The target is a nonstructural protein from a Microvirus. Its binding site is a largely nonpolar patch of strands, loops and helices that includes an aspartate.

Target sequence: MKCGVFSIYDSAAGVFTAPTIDVTDVSAKRSFSQAVNNAGSVMGFKPSDFSLYRVGFFDVENGSIEPCVPPVQIVSADRCMKVVIDDEV

We start from an 89-residue helical minibinder: SEEEEEEAAADLTPEEIKKYEEFYKTYYQMFKMVLKNPDNALNEVLYFIGIREKVKEKLKEVKGNKELQKKLKKLLALAEEVIEKLEAQ

Here is the predicted structure of the unmutated complex.
Amino acid sequence: MKCGVFSIYDSAAGVFTAPTIDVTDVSAKRSFSQAVNNAGSVMGFKPSDFSLYRVGFFDVENGSIEPCVPPVQIVSADRCMKVVIDDEV
Amino acid sequence: SEEEEEEAAADLTPEEIKKYEEFYKTYYQMFKMVLKNPDNALNEVLYFIGIREKVKEKLKEVKGNKELQKKLKKLLALAEEVIEKLEAQ
């Protein structure tokens, strides 16, 4: 099974956060949206500067890492700040 | 020479100075917020170490501007305080 490797990019500082693993882009996006809207989130202070990227894949069966070159932008934090918009239902 | 033209020259445009001041204001407030709530799930030390290194780079870029140097040195000290607090957890 290959999981996505995700990182948040701060474009104002030019810094990626420590990467995390998630099963799908959709799951990573959901977790990111929740983090953005957390009351103490540094991303909520300046959301236009933060974006979630998939930087690679990790194979849980053999430990291989496959980079995404370039990293794939999933979503910007400022698109998450306004509402938790989902097509409910 | 007695006067260092490179250091005395105003190499920064007003627009560039404004960008450094905005960077300072943004990360100063972010670091203060983190110090108040260091247990926030997104207060990962690697991100703040990365920003500290970017502040060091910016200090070199503004060496001809004493006001910006003072601000960025203050920001650097605050970044070190954040990193120490997060590492102590």
């Amino acid at each position: 099974m290959k999981c996505g490797v995700f990182s948040i990019y701060d474009s104002a500082a030019g810094v990626f956060t420590a990467p995390t693993i998630d099963v799908t882009d959709v799951s990573a996006k959901r977790s990111f949206s929740q983090a953005v809207n957390n009351a103490g989130s540094v991303m909520g202070f300046k959301p236009s500067d933060f974006s979630l990227y998939r930087v690679g894949f990790f194979d849980v069966e053999n430990g291989s890492i496959e980079p995404c070159v370039p990293p794939v932008q999933i979503v910007s934090a400022d698109r998450c700040m306004k509402v938790v918009i989902d097509d409910e239902v | 020479s007695e006067e260092e033209e490179e250091e005395a020259a105003a190499d920064l445009t007003p627009e560039e100075i404004k960008k450094y001041e905005e960077f300072y204001k943004t990360y100063y407030q972010m670091f203060k917020m983190v110090l108040k709530n260091p247990d926030n799930a997104l207060n990962e030390v690697l991100y703040f170490i990365g920003i500290r290194e970017k502040v060091k780079e910016k200090l070199k870029e503004v060496k001809g501007n004493k006001e910006l140097q003072k601000k960025l040195k203050k920001l650097l000290a605050l970044a070190e305080e954040v990193i120490e607090k997060l590492e102590a957890q």

The binder's second helix lies against target A12, A13, V42 and F45, its third meets target V15, T17 and A18, and each offers a hydrogen bond to target D10. All structures and outcomes here are computed predictions about the interface, not measurements. Each round mutates the best binder so far, the incumbent, and only improvements carry forward.

## Round 1: N40Q

Binder N40, in a loop, hydrogen-bonds to the backbone of target G40. Which direction does binding move with N40Q? Nowhere; the prediction stays flat. The longer glutamine only grazes target N38, A39 and G40, suggesting that the original bond contributes little.

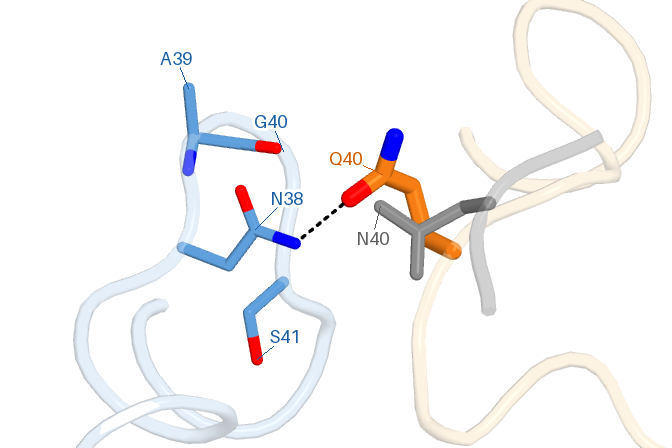
N40Q, with the old side chain in gray, the new one in orange, and target N38, A39, G40 and S41 in blue. Only one of the repeated predictions is pictured each time, with dashes for its possible hydrogen bonds; the discussion ignores those that don't recur across predictions.

## Round 2: Y47E

In the binder's third helix, Y47 hydrogen-bonds to target D10 and rests against target V15 and T17. Is binding enhanced by Y47E? No, it is predicted to be greatly diminished. The binder cannot be placed reliably. Glutamate probably fails by removing the ring's packing and bringing negative charge toward the aspartate.

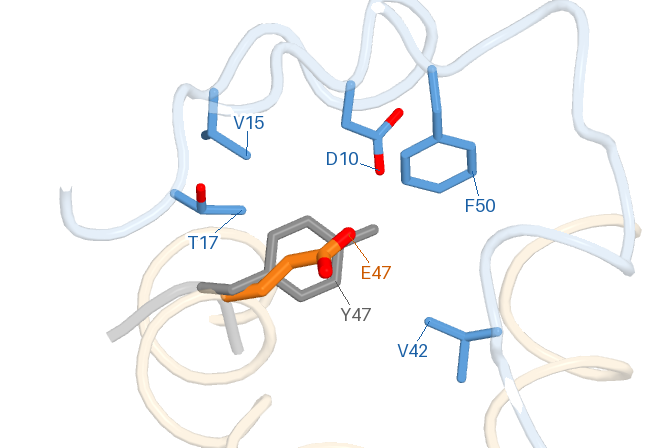
Y47E with target D10, V15, T17, V42 and F50.

## Round 3: N40R

Return to binder N40 and its bond to target G40. Does binding survive N40R intact? Yes, predicted binding is about the same. Arginine merely brushes that glycine, so again the bond looks dispensable.

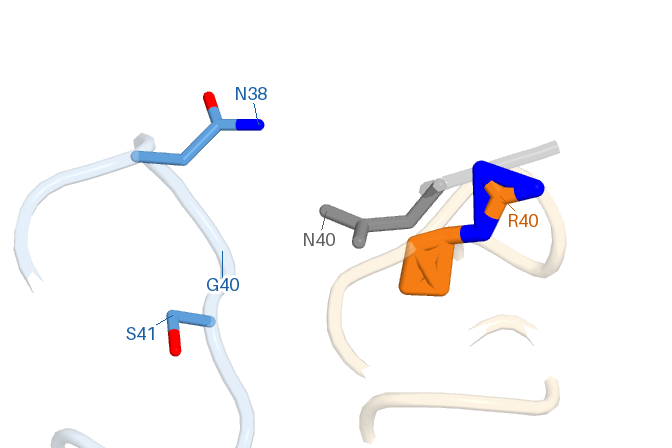
N40R with target N38, G40 and S41.

## Round 4: Y27F and F48E

Binder Y27, in the second helix, hydrogen-bonds to target D10 and touches target A12 and A13; binder F48, in the third, has no lasting target contact. Should Y27F and F48E go into affinity maturation? No; they seem to undermine predicted binding severely. No dependable arrangement emerges. Losing the hydroxyl could matter, as could disturbing the binder's fold with a new charge, and we cannot separate the two.

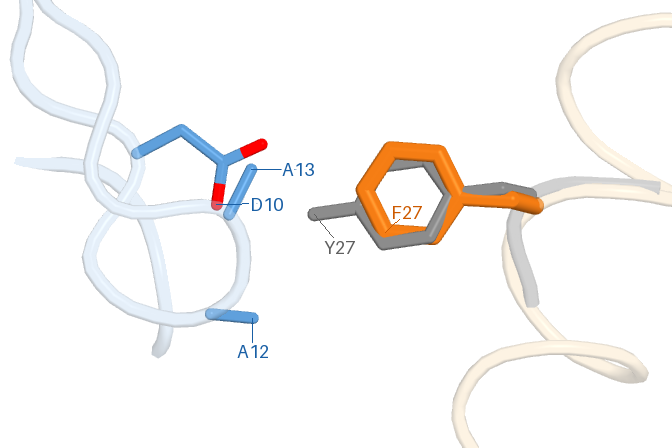
Y27F overlaid on the earlier design's pose, with target D10, A12 and A13.

## Round 5: Q29K and L42V

The binder's second-helix Q29 leans on target F45, and its loop residue L42 on target A35. Is binding lost with Q29K and L42V? No, it is preserved in the prediction. Lysine still reaches the ring, plausibly through its long carbon chain. The shorter valine loses steady contact and binder N40 loses its hydrogen bond, at no evident net cost.

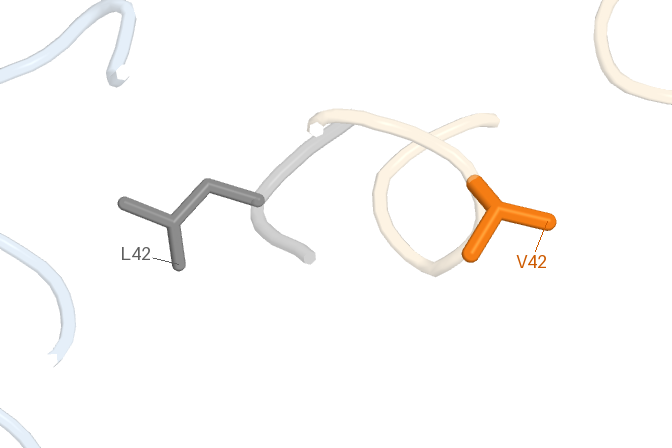
L42V, with the old binder overlaid on the new pose and no target residue near enough to draw.

## Round 6: K19E, E22D and Y27K

Along the binder's second helix, K19 and E22 make no regular target contact, while Y27 hydrogen-bonds to target D10. Which way does binding move with K19E, E22D and Y27K? Upward, by prediction, and all three enter the incumbent.

Binder K27 forms a salt bridge with target D10, and binder F23 takes over packing against target A12 and A13, though binder N40 loses its bond. Pairing opposite charges while keeping the alanines covered is the likeliest explanation, but no mutation is tested alone.

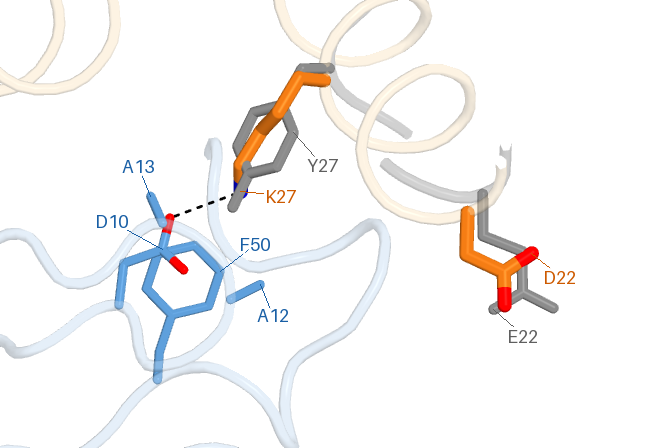
Y27K and E22D with target D10, A12, A13 and F50.

## Round 7: K27Y, Q29K and M33K

Binder K27 holds that salt bridge, Q29 touches target F45, and their helix neighbour M33 covers target G40, V42 and F45. Do K27Y, Q29K and M33K enhance binding? No, modelled binding is diminished. The bridge reverts to a hydrogen bond, and binder F23 leaves the alanines. Binder K29 only skims target F45, the sole partner K33 keeps. Any of these losses could contribute.

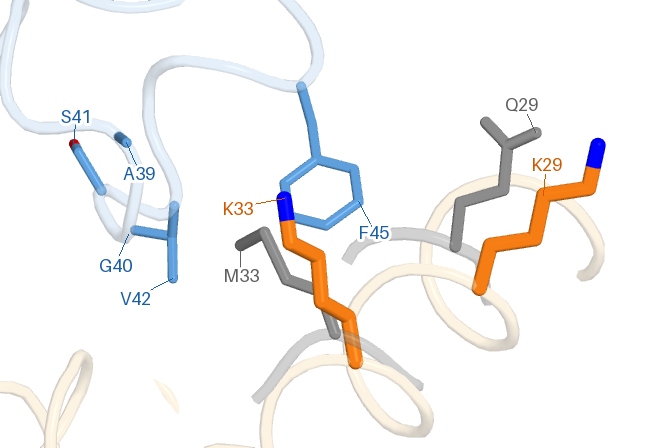
M33K and Q29K with target G40, V42 and F45.

## Round 8: Q29F

Binder Q29 sits against the ring of target F45. Does binding survive Q29F intact? No, it is predicted to weaken. Phenylalanine meets the same ring and binder T26 gains target K46, but binder M33 loses target V42. Perhaps the added bulk disturbs neighbouring packing.

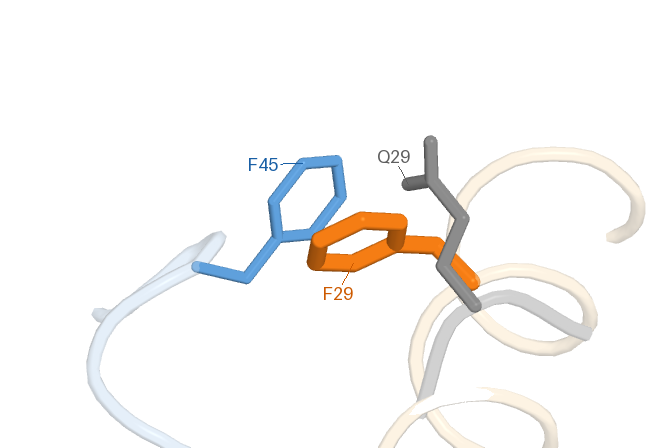
Q29F with target F45.

## Round 9: F23I and I51Q

Binder F23 covers target A12 and A13, while I51, in the binder's third helix, grazes target A13 and V15. Are F23I and I51Q worth taking forward? No; predicted binding falls sharply. Isoleucine hardly reaches target A12. Glutamine settles against target A13 and the binder's loop gains contacts, but these apparently cannot replace the ring; the glutamine may also share the blame.

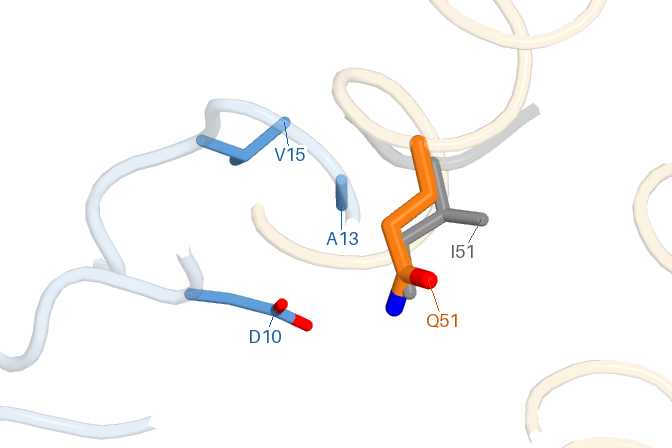
I51Q with target D10, A13 and V15.

## Round 10: F23A

Now consider binder F23 alone, lying over those alanines. Is binding lost with F23A? Yes, computed binding declines steeply. Alanine scarcely meets target A12, although binder I51 now contacts target A13. This isolates position 23: the target's small side chains seem to need a broad nonpolar partner.

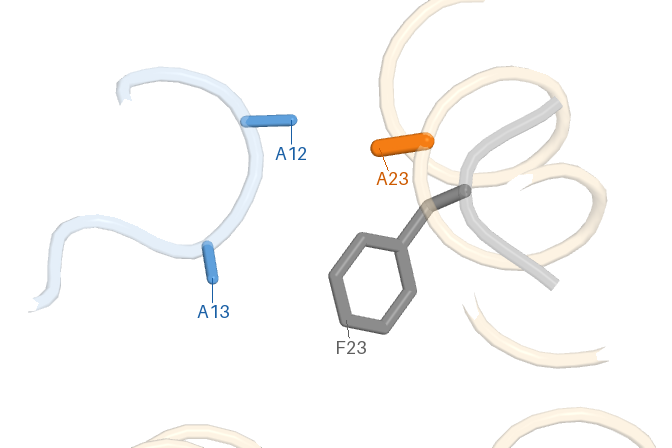
F23A with target A12 and A13.

## Round 11: F23H and G50P

While binder F23 covers the alanines, binder G50 lightly touches target V15 from the third helix. Where does binding move with F23H and G50P? Far downward, in the prediction. There is no trustworthy pose to inspect. Histidine is more polar than phenylalanine and proline disrupts helices, so either could be responsible.

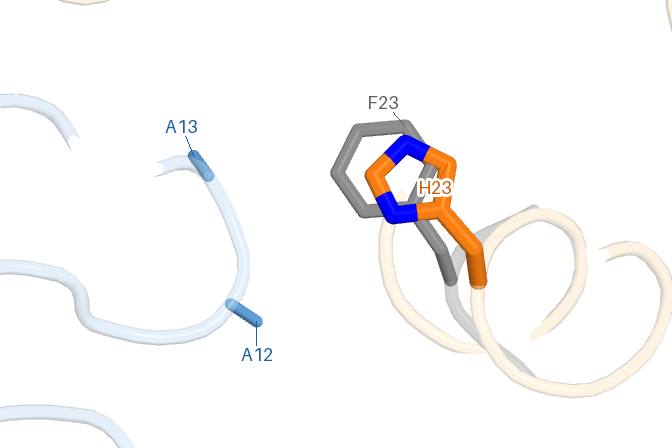
F23H with target A12 and A13.

## Round 12: K54A

Binder K54, in the third helix, lies against target V15. Is binding enhanced by K54A? Yes, it is predicted to be enhanced, and the incumbent takes this mutation. Alanine nestles against target A13, while binder E44 and K58 hydrogen-bond to the backbones of target A18 and A12, respectively. A small, uncharged side chain probably lets the helix sit more snugly on this nonpolar surface.

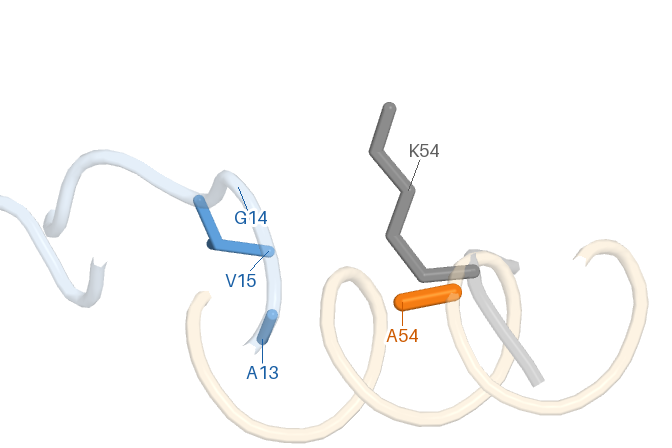
K54A with target A13, G14 and V15.

## Round 13: M33F and A54K

Binder M33 spans target G40, V42 and F45, and binder A54 touches target A13. Does binding survive M33F and A54K intact? No, modelled binding weakens. Phenylalanine keeps target G40 and F45, and binder M30 trades target F45 for F50. Lysine returns to target V15, and binder K58 loses its bond. Undoing the previous gain is the natural suspect.

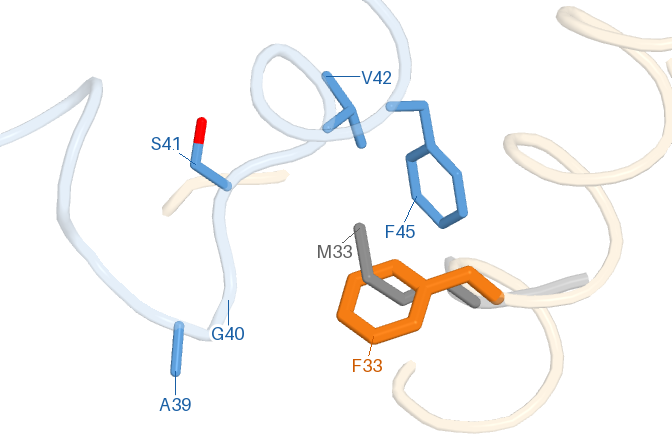
M33F with target G40, V42 and F45.

## Round 14: M33F and L72F

Take binder M33 again, on target G40, V42 and F45, now with binder L72, a fourth-helix residue without steady target contact. Do M33F and L72F belong in affinity maturation? Yes; they seem to boost predicted binding, and both join the incumbent.

Binder F33 rests on target G40 and F45, binder L42 gains target S41, and binder M30 loses target F45. Binder F72 stays off the interface. The ring at 33 may suit the exposed glycine and aromatic partner, or F72 may act through the fold; the contacts do not decide.

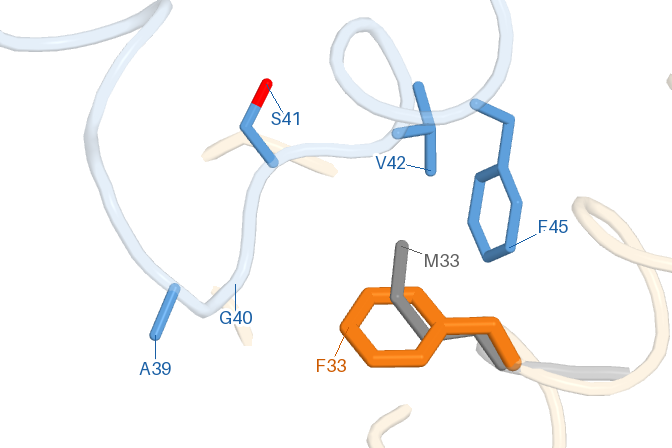
M33F with target A39, G40, S41, V42 and F45.

## Round 15: N43W

In the binder's loop, N43 just brushes target V42. Is binding lost with N43W? Yes, predicted binding declines. Tryptophan spreads across target I8, T17, V42, M43 and F50, yet binder N40 loses its hydrogen bond and binder L42 leaves target S41. Accommodating the large ring may cost the loop more than the packing repays.

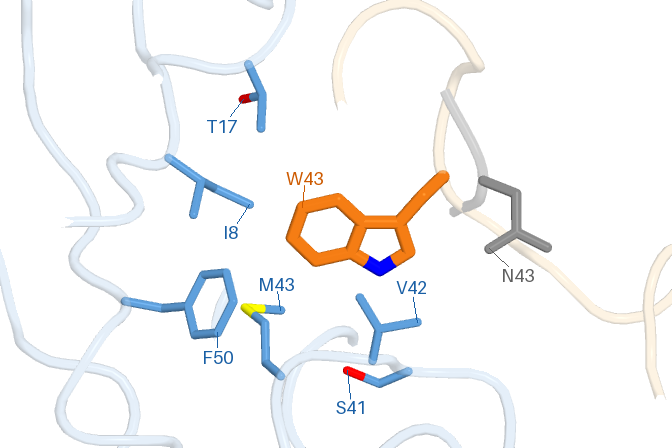
N43W with target I8, T17, V42, M43 and F50.

## Round 16: E44Y

Binder E44, in the same loop, rests on target A18. Which direction does binding move with E44Y? Nowhere; computed binding stays level. Tyrosine reaches target T17 and V42, and the binder's helices gain packing, while binder N40 and L42 give up interactions. The gains and losses plausibly cancel.

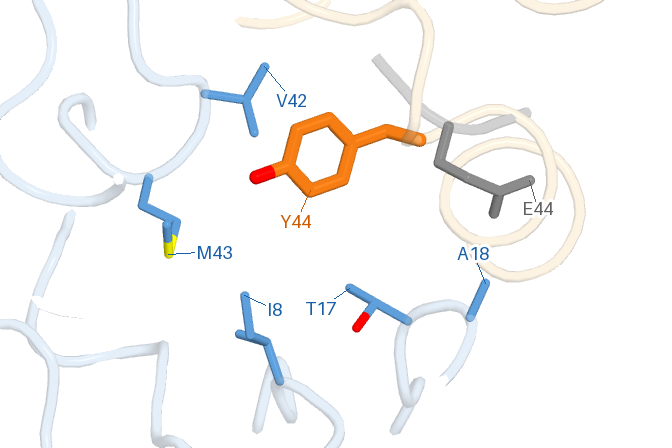
E44Y with target T17, A18 and V42.

## Round 17: L46V

Binder L46, in the third helix, now makes only glancing contact with target A18. Is binding enhanced by L46V? No, the prediction is essentially unaltered, so leucine stays. Valine fits against that alanine and binder I51 against target V15, adjustments apparently too minor to matter.

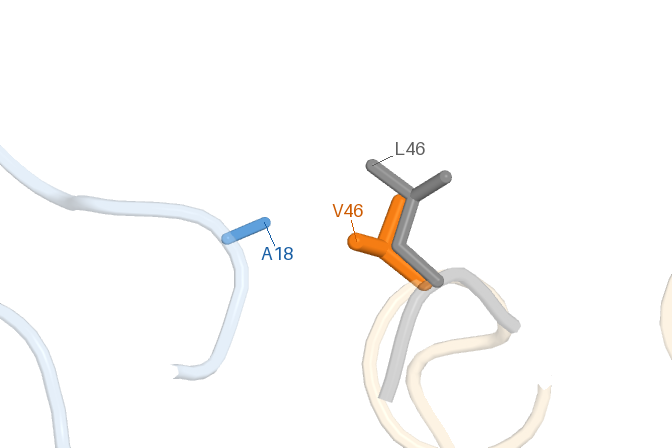
L46V with target A18.

## What the target wants

The best design comes from round 14 and carries K19E, E22D, Y27K, M33F, K54A and L72F. It is predicted to bind far better than the start, with a confidently modelled interface.

Its sequence: SEEEEEEAAADLTPEEIKEYEDFYKTKYQMFKFVLKNPDNALNEVLYFIGIREAVKEKLKEVKGNKELQKKFKKLLALAEEVIEKLEAQ

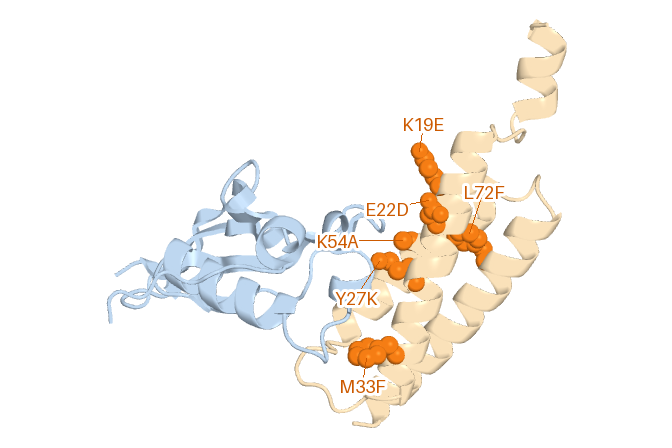
The final complex, with the target in pale blue, the binder in pale orange and side chains changed from the start as orange spheres.

So what should a binder offer? The predictions favor meeting target D10 with a lysine at binder position 27 and a tyrosine at 47, whose ring also lies on target V15, T17 and F50. Over target A12 and A13, they favor a broad phenylalanine at binder 23, with a small alanine at 54. Binder T26, Q29, M30 and F33 cover the patch around target G40, V42 and F45, although the phenylalanine at 33 improves the design only in company with L72F.

Binder positions 40, 42, 44 and 46 tolerate the substitutions tried. The predictions argue against shrinking binder F23, putting glutamate at 47, or adding bulky rings at 29 or 43, even when the new side chain touches more of the target.